Engineer: A lone tryptophan sits among the aromatic and lysine side chains on the strands of our target, cold shock protein CspA from Alphaproteobacteria. The binder is an antibody Fv, numbered sequentially along each chain.

Target: MATGTVKWFNRAKGYGFIEPEDGSKDAFVHISAVQNAGMETLDEGQKIQYDLVEGANGKSSAENIVDQGSGGDAPVAAPTEAPADDAGDGDDAVDAEEE

Starting Fv: VH: QVQLVQSGAEVKKPGSSVKVSCKASGYIFDDFEVHWVRQAPGQGLEWIGYILIARQIKEYNQKFKDKATITADESTNTAYMELSSLRSEDTAVYYCARAGGTFTYWGQGTLVTVSS VL: DIQMTQSPSTLSASVGDRVTITCSASSSINGLHWYQQKPGKAPKLLIYTKRPLRSGVPARFSGSGSGTEFTLTISSLQPDDFATYYCHQDDSIPETFGQGTKVEVK

Folding the sequences together gives this model.
């Protein structure tokens, strides 16, 4: 199984791409694989495990998706991407940047 | 270095068709979407549709569903857009763009002029 | 269809000015992108919101906003920044652009 971070997923298009943790090329994921894993969509930045499965055309797709959840990592976000004055929990990275 | 090179300008009569090509060159190591965007003289940008040929996926702006046909030849790394039943209001620069989430690389544009 | 409305349509500014362009979406979107276009040239990607600036884009460009309201800010306008700017949403099909904001010399 590979691990990666959802780069983007577009529910209107019905697919997206995963940025692999090992730095290899982005992995294609179809919404059917997401639904088979019991999810309705993937969120940008979501960590997942998956298998790369080669299809008949020689192109690989992410299958057997497992949400890699909070496997024991404490979510203490003190990165420097936001101004240091407001330390939100990182669930909403909007509007508050102006300072 | 990824480049998108489009076919040259076209002058067409109303009612005819035109096929614009968009050849990708350079290093490509991901699946990519090729989008088509038009810009009428002095106007803004208008999205037409896209193709992801490796996955056999196409989507069109409904406005262009009966006007544009987007195809690609995977073996030559070339996308195509055919415009049918041309009218004067189809006069525009037509761009192809490669998306890896957003439009990072653009072709130089192809001017299609429709006049009698 | 999600309509994207930019404001202002035209803006006169001097080198060194702080420039702010807004983009309003007709319904909530998760992300929005900004392009720069100069006459006779293809658009160039500058910014995607909720993501770091693309490599090779000067630090004076920044994007902000969420929901239906988004802004592009140029902190200190340079001669190379006189151009037309477009916002773009790809969260819904059809993808749509704002009508453009021309930034011109005062």
């Amino acid at each position: 199984m590979a691990t990666g971070t959802v780069k983007w997923f577009n529910r209107a298009k019905g697919y997206g791409f995963i940025e692999p943790e090992d730095g290899s090329k982005d992995a294609f994921v179809h919404i059917s694989a997401v639904q088979n894993a019991g999810m309705e969509t993937l969120d940008e930045g979501q960590k997942i495990q998956y298998d790369l499965v080669e299809g008949a055309n020689g192109k690989s797709s992410a299958e057997n998706i497992v949400d890699q959840g909070s496997g024991g990592d404490a979510p203490v976000a003190a990165p420097t991407e936001a101004p240091a004055d407001d330390a939100g929990d990182g669930d909403d990275a909007v509007d508050a940047e102006e300072e | 270095q990824v480049q998108l090179v489009q076919s040259g300008a076209e002058v067409k009569k109303p009612g005819s068709s035109v096929k614009v090509s968009c050849k990708a060159s350079g290093y490509i190591f991901d699946d990519f979407e090729v989008h088509w965007v038009r810009q009428a003289p002095g106007q803004g940008l208008e999205w037409i549709g896209y193709i992801l040929i490796a996955r056999q996926i196409k989507e069109y702006n409904q406005k262009f569903k009966d006007k544009a046909t987007i195809t690609a030849d995977e073996s030559t790394n070339t996308a195509y857009m055919e415009l049918s039943s041309l009218r004067s209001e189809d006069t525009a620069v037509y761009y192809c763009a490669r998306a890896g989430g957003t439009f990072t690389y653009w072709g130089q544009g192809t001017l299609v002029t429709v006049s009698s | 269809d999600i309509q994207m409305t930019q404001s202002p349509s035209t803006l006169s500014a001097s080198v060194g000015d702080r420039v702010t362009i807004t983009c309003s979406a007709s319904s909530s979107i998760n992300g929005l992108h900004w392009y720069q276009q100069k006459p006779g040239k293809a658009p160039k990607l500058l910014i995607y919101t909720k993501r770091p600036l693309r490599s090779g884009v000067p630090a004076r460009f920044s994007g902000s906003g969420s929901g239906t309201e988004f802004t592009l800010t140029i902190s200190s306008l340079q001669p190379d920044d006189f151009a037309t700017y477009y916002c773009h949403q790809d969260d819904s099909i059809p993808e749509t652009f704002g009508q453009g904001t021309k930034v011109e010399v005062k």

Analyst: Every structure and outcome here is computed by a model, not measured. At the start, heavy-chain CDR-H1 and CDR-H2 cover target Y15, F17 and F28, while heavy-chain E33 and light-chain E95 both pair with target K13.

Engineer: Take heavy-chain E33Q in CDR-H1. Besides its salt bridge to target K13, the glutamate rests against Y15 and hydrogen-bonds to it. What does an amide do?

Analyst: It is predicted to impair binding. In a shifted pose, the glutamine keeps the hydrogen bond and touches target W8 and K13, but the salt bridge is gone. The missing charge is the likely cost.

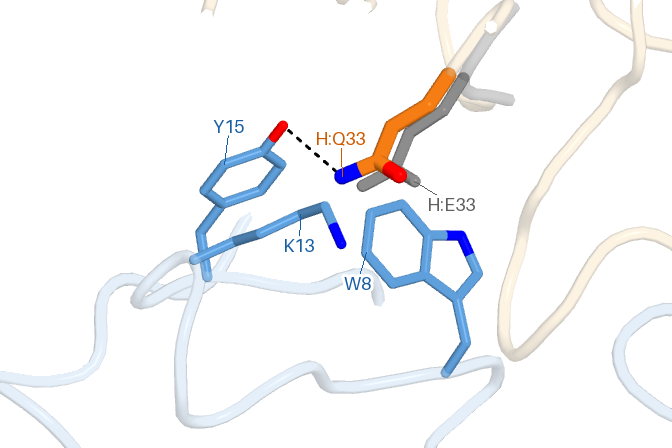
Heavy-chain E33Q near target W8, K13 and Y15, with the old side chain gray, the new one orange and target residues blue. Only one of the repeated predictions is pictured each time, with dashes for its possible hydrogen bonds; some don't hold up in repeat predictions, and the text doesn't count them.

Engineer: What about heavy-chain F29L with light-chain D91P? F29 in CDR-H1 has no steady target contact, and D91 in CDR-L3 only grazes target A12.

Analyst: That mutant comes out behind in the prediction. The proline lies against target A12 and K13, the leucine stays off the target, and the pose changes. Either mutation could be disturbing its own loop.

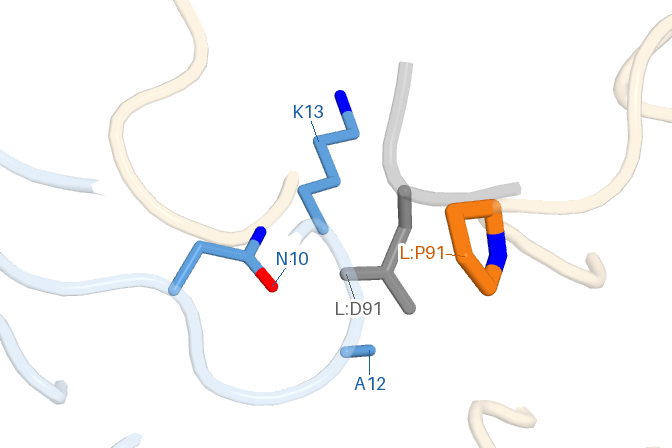
Light-chain D91P with target N10, A12 and K13.

Engineer: Consider heavy-chain E33D with light-chain I93Y. E33 holds target K13 and Y15, while I93 in CDR-L3 brushes A12.

Analyst: This is expected to be a weaker binder. The tyrosine meets target A12 and K13, and the aspartate keeps the salt bridge and hydrogen bond. But it no longer rests against Y15, and heavy-chain Y50 loses its own hydrogen bond there. Shortening the acid may be responsible, though this pair cannot establish that.

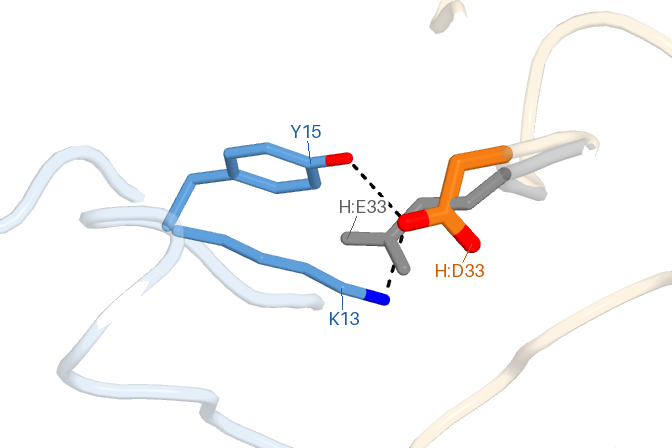
Heavy-chain E33D with target K13 and Y15.

Engineer: Heavy-chain G100 in CDR-H3 makes only slight contact with target W8. How does G100D fare?

Analyst: It is predicted to bind more tightly and becomes the working design. The aspartate forms a salt bridge with target K7 and a hydrogen bond to W8, whose ring NH suits a carboxylate. These gains apparently outweigh the like charge of nearby target D26.

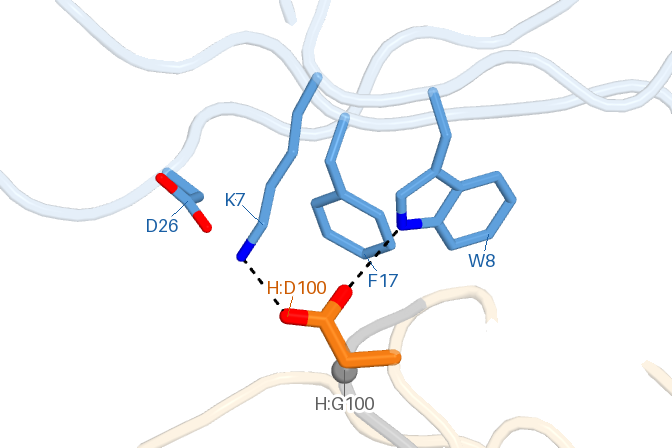
Heavy-chain G100D among target K7, W8, F17 and D26.

Engineer: With D100 in place, take heavy-chain A54I. This CDR-H2 alanine just reaches target N57 and K59.

Analyst: The prediction is essentially unchanged, so A54 stays. The isoleucine leans on target K59, but heavy-chain D30 loses a salt bridge with target K25 and ends up near D26. Gain and loss may cancel.

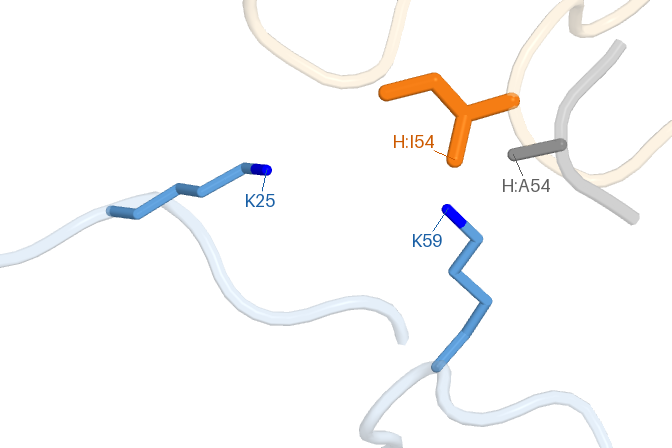
Heavy-chain A54I with target K25 and K59.

Engineer: Light-chain R51 in CDR-L2 lies against target E44 and forms a salt bridge with it. What happens with R51K?

Analyst: It comes out level in the prediction and is not kept. The pose differs, and the lysine finds no steady partner. That suggests the bridge is dispensable, although the changed pose blurs the comparison.

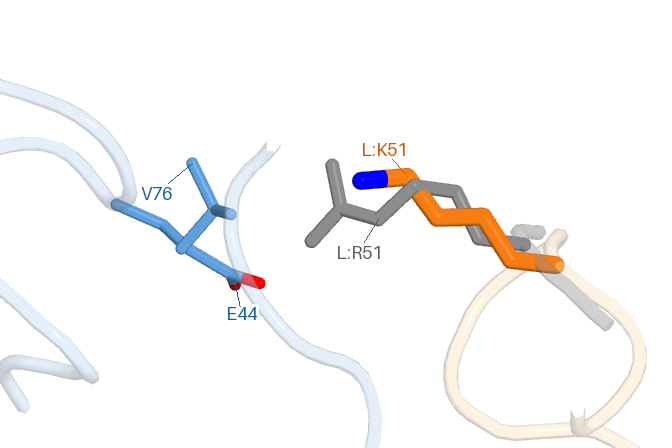
Light-chain R51K with target E44 and V76.

Engineer: And heavy-chain D31L/L52Y? D31 in CDR-H1 contacts target F17, and L52 in CDR-H2 sits against Y15 and F28.

Analyst: The mutant is inferior by the score. The tyrosine reaches all of those rings, but the new leucine hardly meets F17, and heavy-chain D30 loses its bridge to target K25. The larger ring may fit poorly, or the acid may be missed near the target's lysines.

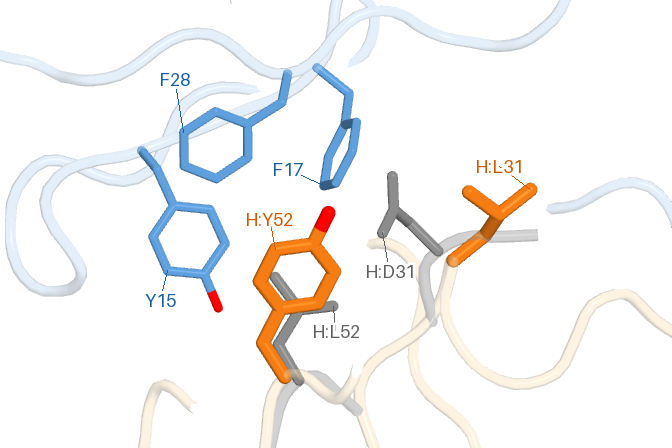
Heavy-chain D31L/L52Y with target Y15, F17 and F28.

Engineer: Now take heavy-chain F29W/R55I. F29 is off the target, while R55 in CDR-H2 lies on target F28 and hydrogen-bonds to S61 and the backbone of S60.

Analyst: It is expected to be a much weaker binder. The isoleucine touches target F28 and K59 but cannot make those hydrogen bonds, and heavy-chain L52 slips off F28. The tryptophan makes no steady contact, yet its bulk could distort CDR-H1, so neither mutation can be singled out.

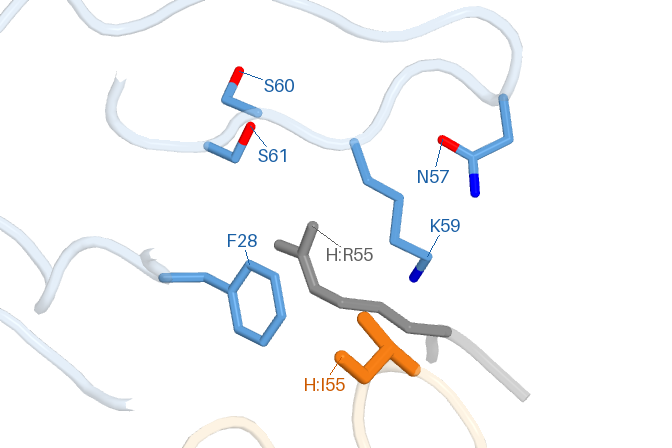
Heavy-chain R55I with target F28, N57, K59, S60 and S61.

Engineer: What does heavy-chain E33I do to the glutamate's hold on target K13 and Y15?

Analyst: It is predicted to impair binding severely. In a different pose, the isoleucine contacts target W8 and K13 with neither salt bridge nor hydrogen bond. Glutamine also lost the bridge but kept the bond, so both polar interactions seem to count.

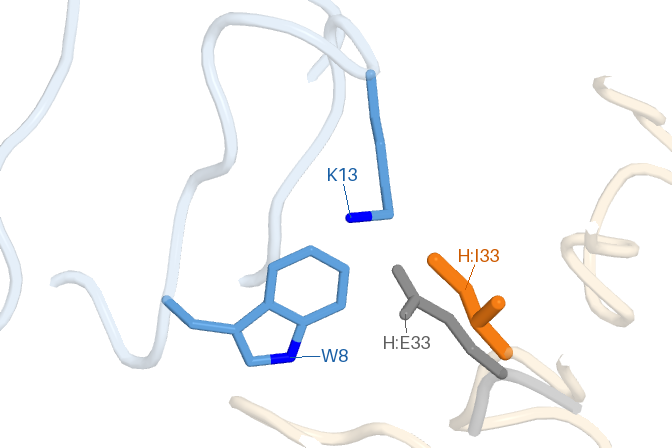
Heavy-chain E33I with target W8 and K13.

Engineer: How about heavy-chain E33D alone on the working design, where E33 still engages target K13 and Y15?

Analyst: The mutant is predicted to bind more weakly. Aspartate keeps both polar links, and heavy-chain H35 gains a hydrogen bond to target K13. However, heavy-chain Y50 again loses its bond to Y15, and light-chain E95 loses its bridge to K13. Glutamate's extra length probably sets the spacing these neighbours need.

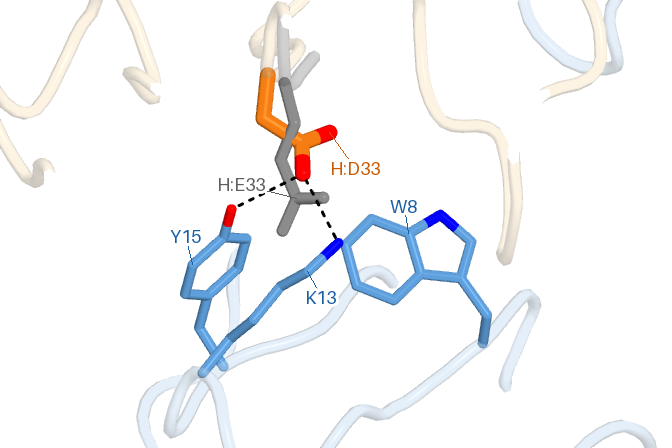
Heavy-chain E33D with target W8, K13 and Y15.

Engineer: Heavy-chain L52 nestles against target Y15 and F28. What does the prediction say about L52I?

Analyst: It comes out far behind, and the model cannot place the antibody reliably, so there are no trustworthy contacts to explain it. Branching next to the backbone might upset CDR-H2, but that is conjecture.

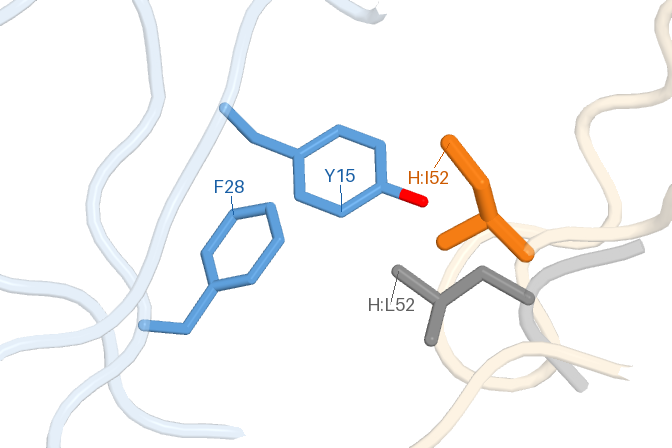
Heavy-chain L52I laid onto the earlier design's pose, with target Y15 and F28.

Engineer: Take heavy-chain R55Y, replacing the arginine that covers target F28 and bonds to S60 and S61.

Analyst: This is predicted to improve binding, and it joins D100 in the working design. The tyrosine contacts target F28 and K59 and retains the S60 backbone bond. A ring plausibly suits both phenylalanine and lysine, and it removes a positive charge near K59. The gain comes even though heavy-chain D30, D31 and L52 lose contact with target K25, F17 and F28, respectively.

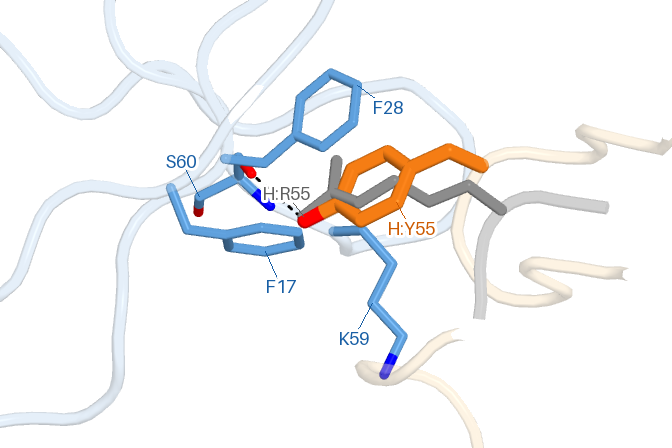
Heavy-chain R55Y with target F17, F28, K59 and S60.

Engineer: What of heavy-chain A54G with light-chain I93F? A54 now rests against target K59, and I93 skims A12 and K13.

Analyst: The mutant is superior by the score, and both mutations are carried forward. The phenylalanine settles against target A12 and K13, the glycine only grazes N57 and K59, and heavy-chain Y55 loses its S60 bond. The ring may cover the lysine's hydrocarbon stem better, or glycine may relax CDR-H2. Neither mutation appears alone, so the credit is unresolved.

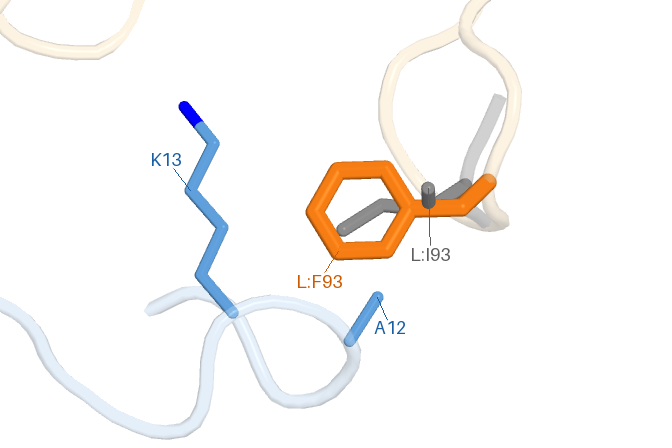
Light-chain I93F with target A12 and K13.

Engineer: Consider heavy-chain F103I in CDR-H3 with light-chain P52K in CDR-L2. Neither original residue has a steady target contact.

Analyst: Predicted binding hardly moves, and the working design stands. In a different pose, the lysine forms a salt bridge with target E44, while the isoleucine stays away from the target. That bridge may be worth little, or the heavy-chain mutation may offset it.

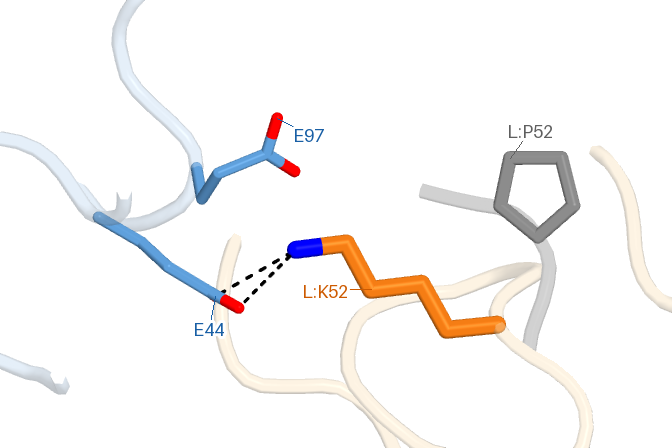
Light-chain P52K with target E44 and E97.

Engineer: And light-chain D91N, where the aspartate sits at the edge of target A12?

Analyst: It is on a par by the score, so D91 remains. The asparagine is just as peripheral, which suggests the charge matters little here.

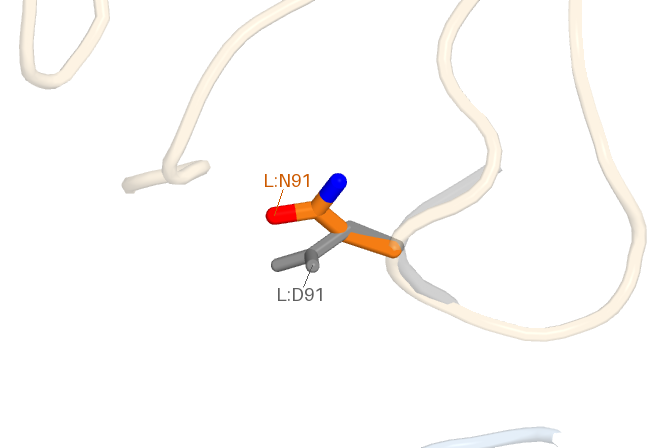
Light-chain D91N, with no target residue close enough to be drawn.

Engineer: Which design is best overall?

Analyst: The one with heavy-chain A54G/R55Y/G100D and light-chain I93F. It is expected to be a far stronger binder than the start, and its interface is modelled with confidence.

Final Fv: VH: QVQLVQSGAEVKKPGSSVKVSCKASGYIFDDFEVHWVRQAPGQGLEWIGYILIGYQIKEYNQKFKDKATITADESTNTAYMELSSLRSEDTAVYYCARADGTFTYWGQGTLVTVSS VL: DIQMTQSPSTLSASVGDRVTITCSASSSINGLHWYQQKPGKAPKLLIYTKRPLRSGVPARFSGSGSGTEFTLTISSLQPDDFATYYCHQDDSFPETFGQGTKVEVK

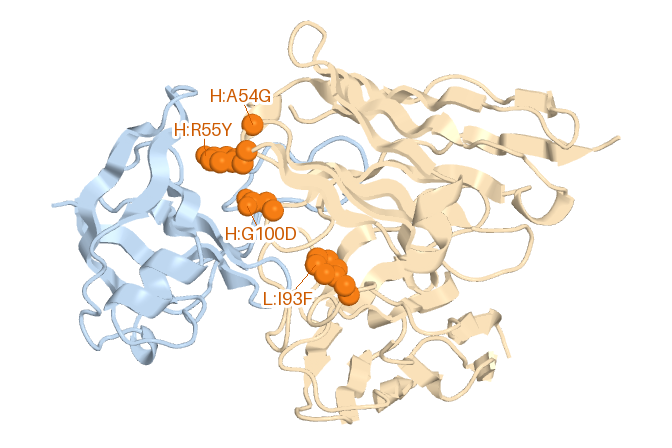
The final complex, with the target pale blue, the binder pale orange and side chains that differ from the start as orange spheres.

Engineer: So what does this target want from a binder?

Analyst: The predictions favor acids for its lysines and nonpolar surfaces for its exposed rings. Heavy-chain 33 prefers glutamate, with the charge and reach to engage target K13 and Y15 alongside heavy-chain Y50 and light-chain E95. Aspartate at heavy-chain 100 serves target K7 and W8, and in the final model heavy-chain D31 pairs with K25 and K59. Heavy-chain L52, Y55 and I57 cover target Y15, F17 and F28, with leucine favored at 52 and tyrosine at 55. Heavy-chain G54 and light-chain F93 are supported as a pair. Heavy-chain R98 and Y105 also reach target E81, though no mutant tests them.

The predictions argue against shortening or neutralizing heavy-chain E33 and against isoleucine at heavy-chain 52. Both mutants that alter heavy-chain F29 also fall behind, though each carries another mutation. Changing the basic residues near target E44, or removing the charge at light-chain 91, brings no predicted gain.